# One Change at a Time: A Minibinder for PqqD

Target: coenzyme PQQ synthesis protein D (PqqD) from Actinomycetes, possibly one domain of it.

Target sequence: MILALADGVSFRQTNTGLVMLFNRVSGIMYELNETAAEIAKIVADGATRLDELVDRMCVAFDGDSALIGEDTRRFVSDFIKLGIVTAREGED

Starting minibinder, the first baseline: SMTEKEIAKKALEILKKLEKGEEDDGFEEIEKKFYKGLISFGGGPAYITEKDLDKLQKEIDETEDDDELEDILYEIIFFIVKKKAAAQ

The two are predicted to dock like this:
């Protein structure tokens, strides 16, 4: 599964430390917590394999790798359902 | 019709009025055109300082790219929406 931001979705970090996504086509904004923000940042930098994303999240955050991986997959699922991330077939 | 720069400047003026406790002018027009909703993944209170407002003004003045101006506009809309929600 290879992940990318959907067309029209932008990633932005504000001067107050807020991290957001917004969809210019829909007009919907997404306020992100720390975990969701890191996922969005990684995917916004370029097309990302899901297993690579999970590995990078385990490097970026301290804690149980299994729990970090589970949380990451849940956020990705939500992002796909909301139409802010697209997924295509590939390794994973 | 208004340019992207003029729209962003108007939105910033509205935000400045709200920060002073004044009534907003024309946010309904901007809202109807650009904003459909906010979905939060665990966000908290959002506040903005006078220095942050000055930075946004400078950013708008220095930016000529319409896509970047639209990005700034959505940041301003976010603070307006959060401010209005906190007042309810």
């Amino acid at each position: 599964m290879i992940l990318a931001l959907a067309d029209g979705v932008s990633f932005r970090q504000t001067n107050t430390g807020l991290v957001m996504l917004f969809n210019r086509v829909s007009g919907i904004m997404y306020e992100l917590n720390e975990t969701a923000a890191e996922i969005a940042k990684i995917v916004a930098d370029g097309a990302t394999r899901l297993d690579e994303l999970v590995d990078r999240m385990c490097v970026a955050f301290d804690g149980d790798s299994a729990l970090i991986g589970e949380d990451t997959r849940r956020f990705v699922s939500d992002f796909i359902k909301l139409g802010i991330v697209t997924a295509r077939e590939g390794e994973d | 019709s208004m340019t992207e720069k003029e729209i962003a400047k108007k939105a910033l003026e509205i935000l400045k009025k709200l920060e002073k406790g004044e009534e907003d002018d024309g946010f309904e027009e901007i809202e109807k055109k650009f904003y459909k909703g906010l979905i939060s993944f665990g966000g908290g209170p959002a506040y903005i300082t006078e220095k942050d407002l000055d930075k946004l003004q400078k950013e708008i003045d220095e930016t000529e790219d319409d896509d970047e101006l639209e990005d700034i506009l959505y940041e301003i809309i976010f603070f307006i929406v959060k401010k209005k929600a906190a007042a309810q």

Every structure and every ranking below is computed, coming from a model that scores predicted interfaces; nothing here is measured.

## 1. Y47->M

Y47 lies in a loop of the binder. What happens when this large aromatic residue becomes a flexible, unbranched methionine?

Prediction: The mutant ranks level with the baseline, which stays as it is. Y47 only grazes target T16, and M47 has no steady contact with the target at all. Elsewhere, binder L56 settles against T16, while binder E59 trades its salt bridge with target R12 for a hydrogen bond to target N15. Since Y47 contributes so little contact, its loss probably costs little.

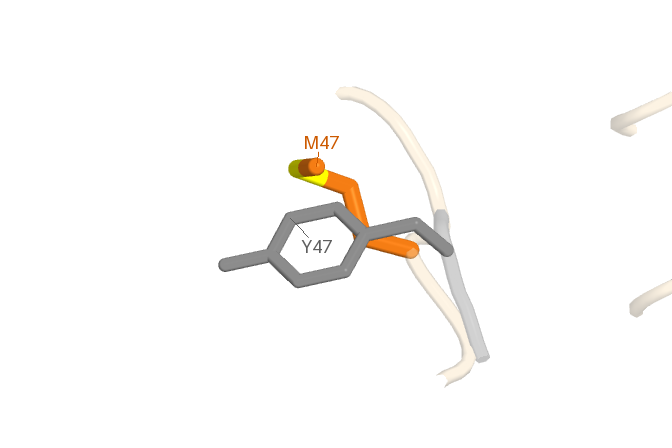
Close-up of Y47->M, with the old side chain in gray and the new one in orange; target residues would be blue, but none is close enough to be drawn. In every panel, a dashed line is a polar contact in that particular model; some don't hold up in repeat predictions, and the text doesn't count them.

## 2. E70->L

E70 sits on helix 4 of the binder. What does the interface do when this negative charge gives way to a greasy leucine?

Prediction: The mutant ranks better, and L70 is carried forward into the baseline. E70 makes a salt bridge with target R24 and lies against it; L70 has no steady contact in this model. Binder L56 gains contact with target T16. The lost salt bridge would suggest the opposite result, so the contacts do not explain the gain. One possibility is that E70's charge is redundant, because binder D71 also pairs with R24.

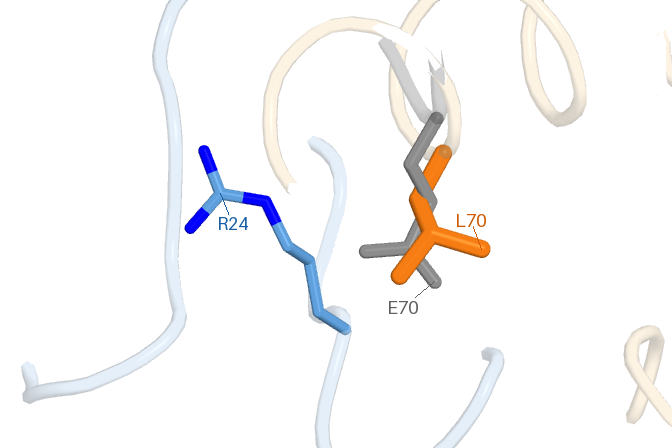
Close-up of E70->L beside target residue R24.

## 3. G37->V

G37 belongs to strand 1, the binder's edge against the target. Can this position carry a branched side chain in place of none?

Prediction: The modelled interface deteriorates, so G37 stays. The backbone hydrogen bonding between position 37 and target M29 survives the change, and V37 even adds contact with target I28. Binder L38 also moves against target E31. More contact does not mean a better ranking here, and the contact list gives no clear cause. The added bulk may simply suit this spot poorly.

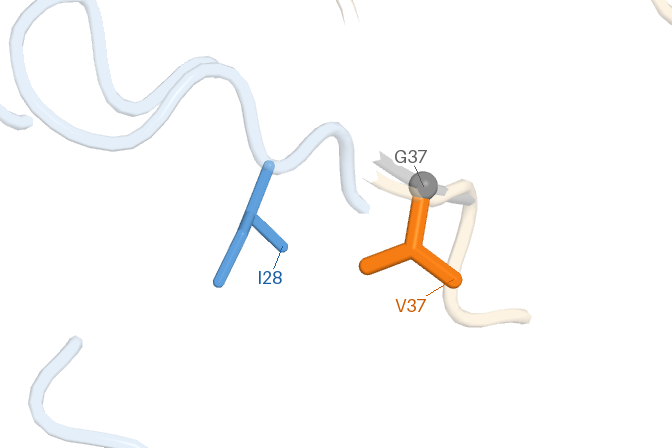
Close-up of G37->V beside target residue I28.

## 4. K36->F

K36 is a loop residue just before strand 1. How does the design respond when its long, positively charged side chain becomes a flat aromatic one?

Prediction: The predicted affinity is essentially unchanged, and the baseline keeps K36. The lysine lies against target S26 and G27, and its backbone hydrogen-bonds with the backbone of G27. F36 keeps that backbone link and the contact with G27 but loses S26. The shared backbone link may be why two such different side chains come out alike.

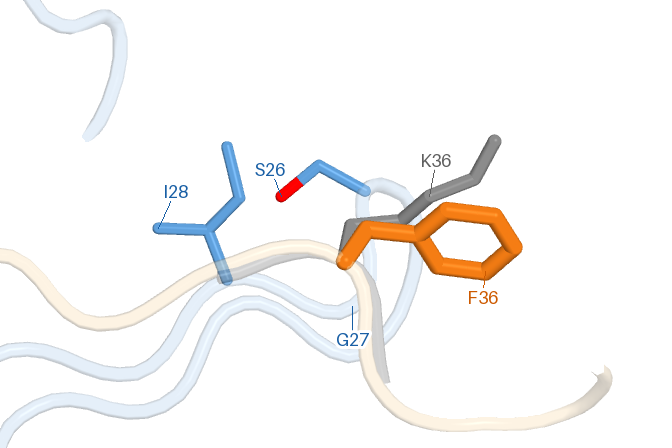
Close-up of K36->F beside target residues S26, G27 and I28.

## 5. D52->T

D52 is on helix 3 of the binder. Does a small, neutral, still polar threonine serve as well as the aspartate?

Prediction: The mutant ranks worse, and D52 remains in the baseline. D52 rests against target T16, whereas T52 has only fleeting contact with target N15 and T16. Other contacts shift too. Binder L56 leaves T16, binder F41 leaves target A36, and binder E75 exchanges a hydrogen bond to target T14 for new ones to N15. The weaker hold on T16 is a plausible contributor, though with so much moving it cannot be singled out.

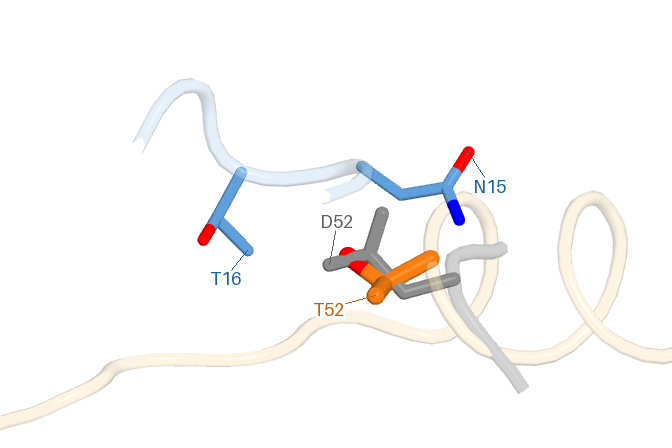
Close-up of D52->T beside target residues N15 and T16.

## 6. F78->I

F78 sits on helix 4. Is an isoleucine, also hydrophobic but smaller and not aromatic, an adequate stand-in?

Prediction: The mutant ranks far lower, and the baseline holds on to F78. The phenylalanine lies against target L18, M20, M29 and E31. I78 keeps the first three but loses E31, and binder Y74 also loses its contact with target G27. Hydrophobicity alone does not seem to be enough; the size or aromatic character of phenylalanine probably matters too.

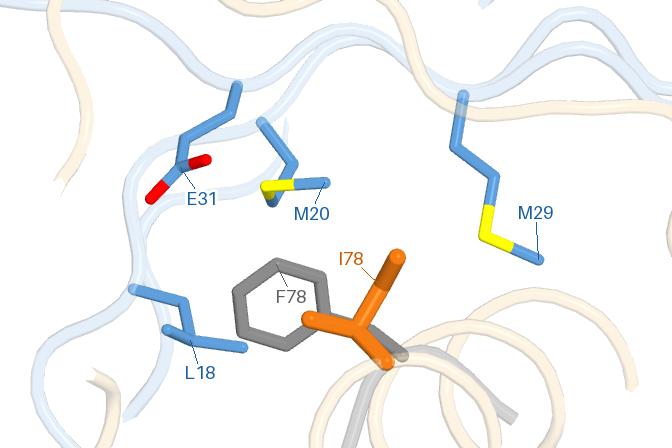
Close-up of F78->I beside target residues L18, M20, M29 and E31.

## 7. F41->V

F41 is on strand 1 of the binder. What if its aromatic ring is cut back to the short, branched side chain of valine?

Prediction: Predicted affinity decreases by a large margin, and F41 stays. In the baseline, F41 reaches into a hydrophobic patch of target L32, A36, F75, F79 and L82, while its backbone hydrogen-bonds with target E31 and N33. For V41 the model cannot place the interface with confidence, so there are no new contacts to compare. Valine is probably too small to fill the space the ring occupies.

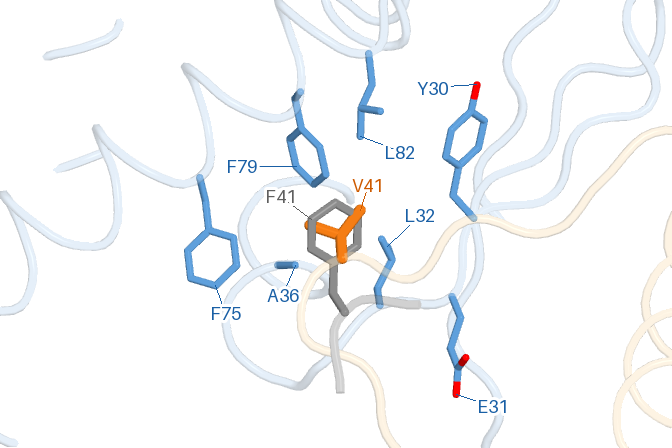
Close-up of F41->V beside target residues Y30, E31, L32, A36, F75, F79 and L82.

## 8. F78->E

Back to position 78 on helix 4. What does a negatively charged glutamate do there in place of phenylalanine?

Prediction: The modelled interface gets worse, and F78 is retained. E78 still touches target L18 and M20, but it loses M29, and its negative charge now sits near the negative charge of target E31. Lost aromatic contact and charge repulsion are both likely costs. Even so, this drop is smaller than the one for F78->I, an order the contacts do not explain.

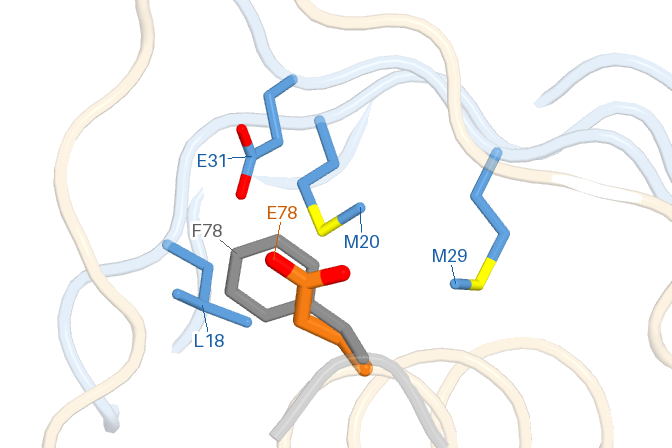
Close-up of F78->E beside target residues L18, M20, M29 and E31.

## 9. E75->F

E75 is on helix 4 of the binder. Here a charged, hydrogen-bonding side chain becomes a large hydrophobic one. Which way does the ranking go?

Prediction: It hardly moves, and the baseline keeps E75. The glutamate hydrogen-bonds to target T14 and T16; F75 gives that up and instead lies against target R12, T14, M20 and F22. Around it, binder D52 and L56 both leave T16, and D52 hydrogen-bonds to target N15. The new aromatic contact may roughly offset the lost hydrogen bonds, which would make this position open to two kinds of chemistry.

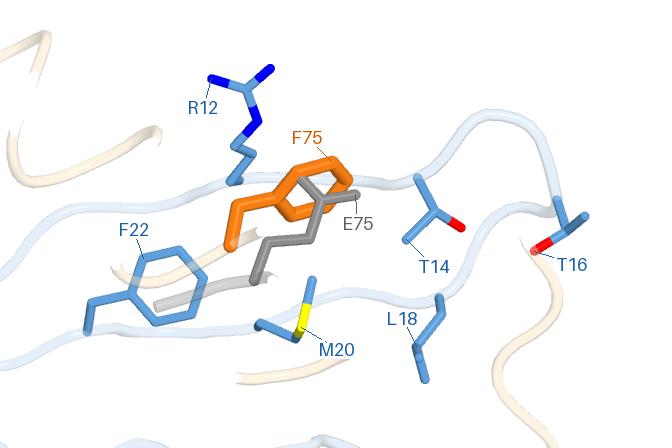
Close-up of E75->F beside target residues R12, T14, T16, L18, M20 and F22.

## 10. D71->E

D71 is another helix 4 residue. Glutamate has the same charge on a side chain one carbon longer. Is that difference enough to matter?

Prediction: The mutant ranks worse, so D71 stays. The aspartate hydrogen-bonds to target S10, pairs with the positive charge of target R24, and lies against target R12 and F22. E71 keeps R24 and adds a salt bridge with R12, but the hydrogen bond to S10 is gone, as is the contact between binder F78 and target M20. Charge is preserved, so the extra length is the likelier problem.

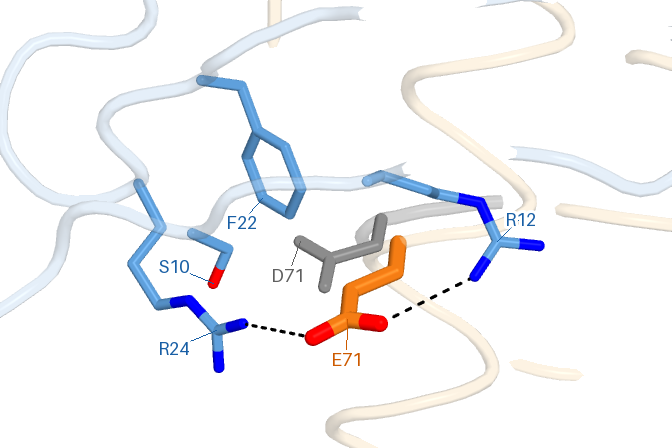
Close-up of D71->E beside target residues S10, R12, F22 and R24.

## 11. E59->Q

E59 sits on helix 3. Glutamine has nearly the same shape without the charge. Does the interface notice?

Prediction: Not to any clear degree; the mutant ranks on a par with the baseline, which is unchanged. E59 has only slight contact with target N15, while Q59 hydrogen-bonds to both R12 and N15 of the target. Meanwhile, binder L56 shifts from target T16 to N15, and binder E75 swaps its hydrogen bonds to T14 and T16 for ones to N15. These gains and losses may cancel out. A negative charge at position 59 does not appear to be essential.

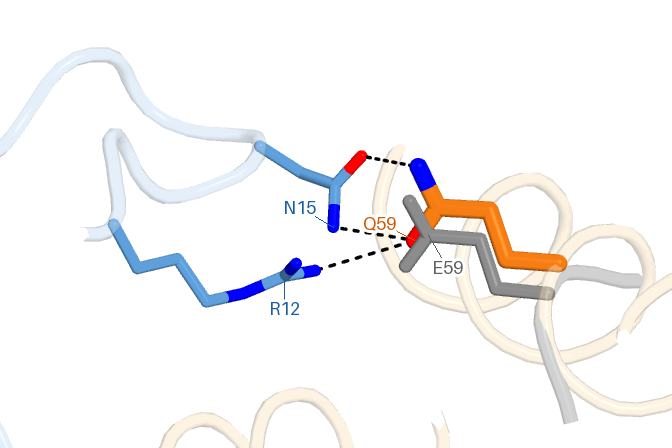
Close-up of E59->Q beside target residues R12 and N15.

## 12. F41->I

Position 41 on strand 1 comes up again. Does isoleucine, larger than valine but still not aromatic, fill the role of phenylalanine?

Prediction: The mutant ranks far worse, and F41 remains. I41 keeps the backbone hydrogen bonding with target E31 and N33, yet its side chain reaches only L32 and F79, losing A36, F75 and L82. Small losses also appear at binder L56, Y74 and E75. With the backbone links intact, the reduced hydrophobic contact is the likeliest cause, and it fits the result for valine as well.

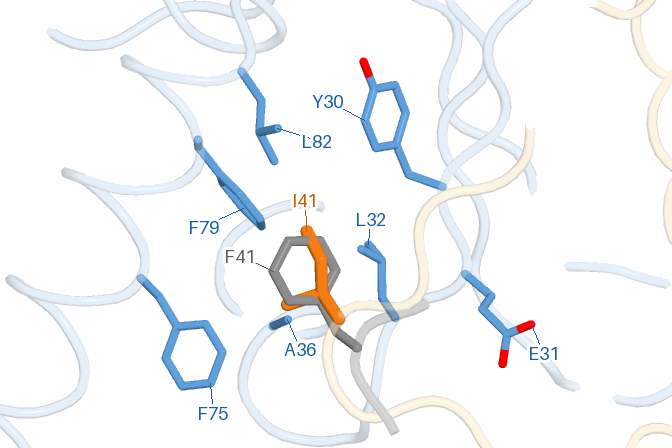
Close-up of F41->I beside target residues Y30, E31, L32, A36, F75, F79 and L82.

## 13. L38->P

L38 lies in the middle of strand 1. What happens when proline, with its rigid ring, enters the strand?

Prediction: Predicted affinity decreases sharply, and L38 is kept. The leucine's own contact is modest, resting against target M29. With P38 the model finds no confident placement, so no new contacts can be read. Proline has no backbone N-H to offer and generally disrupts strands, so the damage probably comes through the backbone more than through the lost leucine side chain.

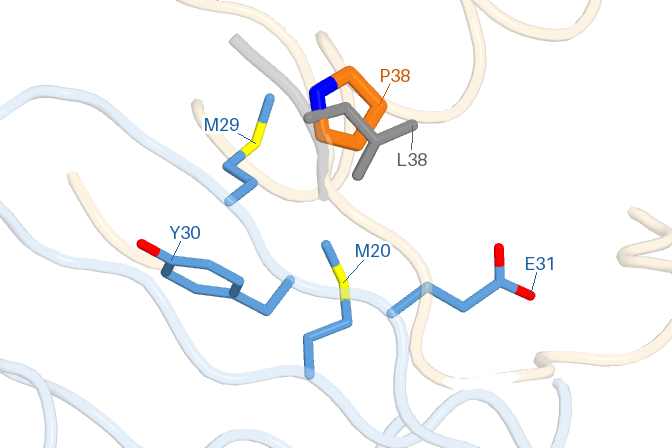
Close-up of L38->P beside target residues M20, M29, Y30 and E31.

## 14. D52->W

Position 52 on helix 3 returns, this time with the bulkiest side chain of all. Can tryptophan find useful contact there?

Prediction: The mutant ranks far lower, and D52 stays in the baseline. W52 lies against target N15 instead of T16. The disturbance spreads: binder S40 loses its hydrogen bond to target E31, L56 leaves T16, and D71 leaves target F22. Tryptophan's bulk probably does not fit in the space aspartate occupies, though the separate losses cannot be weighed one by one.

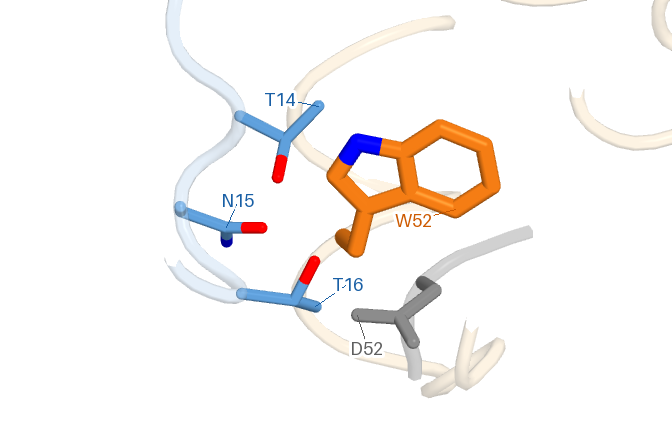
Close-up of D52->W beside target residues T14, N15 and T16.

## 15. D52->P

The same helix 3 position now receives proline. How does the design take a rigid, uncharged residue here?

Prediction: The modelled interface deteriorates greatly, leaving D52 in place. P52 has no steady contact with the target, so the link to T16 is lost. Binder L56 also leaves T16, D71 leaves target F22, and Y74 leaves target G27. Proline often disturbs helices, which may explain why the effects reach beyond position 52.

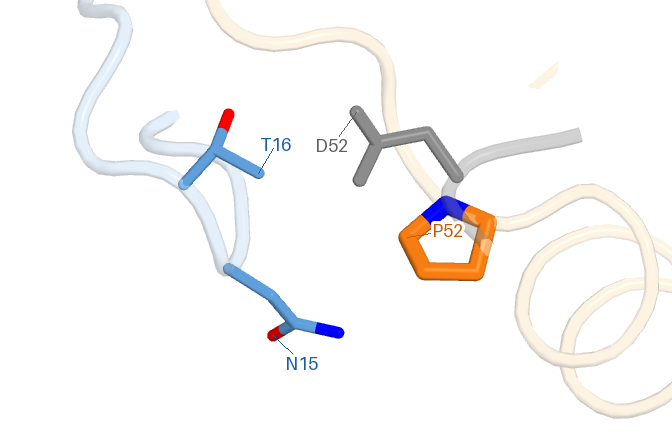
Close-up of D52->P beside target residues N15 and T16.

## 16. K55->T

K55 is also on helix 3. What follows when a long, positively charged side chain is replaced by a short, neutral one?

Prediction: The mutant ranks higher, and T55 joins L70 in the baseline. K55 lies against target N15, while T55 scarcely reaches it. No contact is gained to account for the improvement, so the cause stays open. At the least, the lysine's reach toward N15 does not seem to be needed.

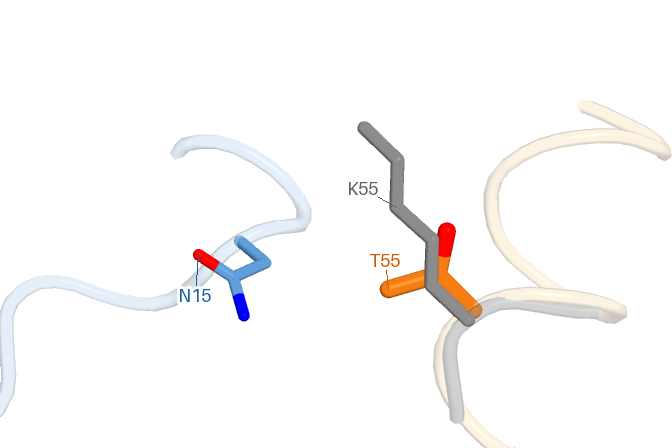
Close-up of K55->T beside target residue N15.

## 17. S40->A

S40 is on strand 1. Alanine is close in size but lacks the hydroxyl group. How much does that one group count?

Prediction: A great deal, since the mutant ranks far worse and S40 stays. The serine hydrogen-bonds to target E31 and rests against it; A40 has only faint contact there. Binder L38 gains contact with target Y30 and E31, without rescuing the ranking. Alanine's side chain cannot form a hydrogen bond, so the lost link to E31 is the likely reason.

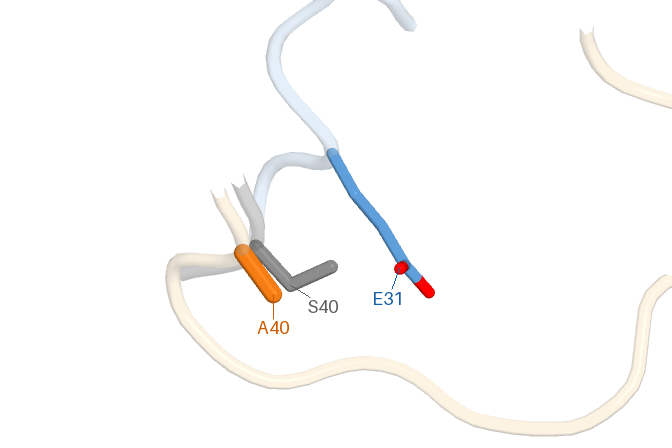
Close-up of S40->A beside target residue E31.

## 18. F79->Q

F79 is on helix 4. What becomes of the interface when this aromatic residue turns into a polar, uncharged glutamine?

Prediction: It deteriorates severely in the model, and F79 is kept. The phenylalanine lies against target T16 and L18, whereas Q79 has only slight contact with L18. Binder L56 also leaves T16 and D71 leaves target R12, while a new salt bridge between binder E59 and R12 does not make up the difference. A polar side chain is probably a poor substitute for an aromatic one beside L18.

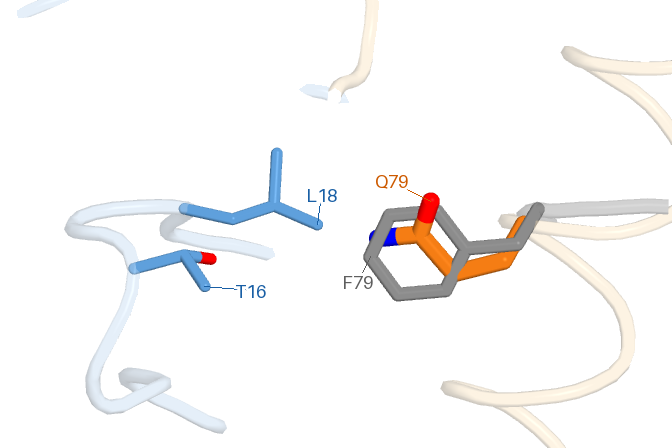
Close-up of F79->Q beside target residues T16 and L18.

## The overall best design

The best design is the baseline carrying E70->L and K55->T. It is predicted to rank far better than the starting design, and its interface is modelled with confidence.

Final sequence: SMTEKEIAKKALEILKKLEKGEEDDGFEEIEKKFYKGLISFGGGPAYITEKDLDTLQKEIDETEDDDELLDILYEIIFFIVKKKAAAQ

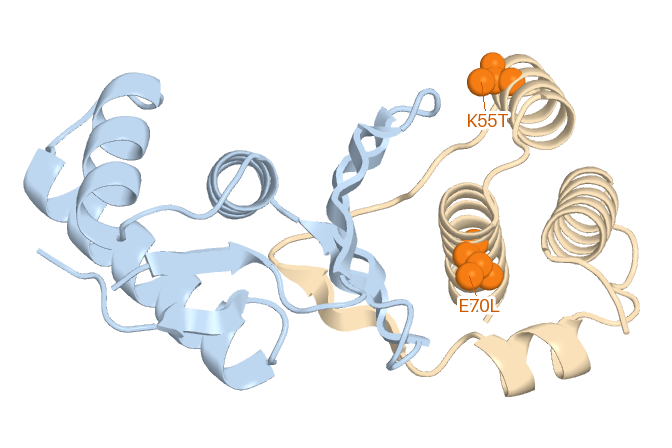
The whole final complex, with the target in pale blue, the binder in pale orange, and the side chains that differ from the start, T55 and L70, as orange spheres.

## What this target wants from a binder

The predictions favor a binder strand that pairs with the target's backbone around M29, E31 and N33, anchored by an aromatic side chain at position 41. Phenylalanine fills the patch formed by target L32, A36, F75, F79 and L82, and neither valine nor isoleucine replaces it. Beside it, position 40 needs a side chain that can hydrogen-bond to target E31. Positions 37 and 38 are best left as glycine and leucine: valine at 37 and proline at 38 both rank worse.

On helix 4, the predictions favor phenylalanine at 78 and 79, facing target L18 and its neighbors. Position 71 prefers the short, negative aspartate near target S10 and R24. On helix 3, aspartate at 52 outranks threonine, tryptophan and proline, all of which loosen the contact with target T16.

Other positions are more forgiving. Those at 36, 47, 59 and 75 each accept the one change tried without a clear shift. Leucine at 70 and threonine at 55 each improve the ranking although they give up contacts, so a longer contact list is not a reliable guide to a better design. What to avoid is shrinking or polarizing the aromatic anchors, removing the hydrogen bond at 40, and putting proline at 38 or 52.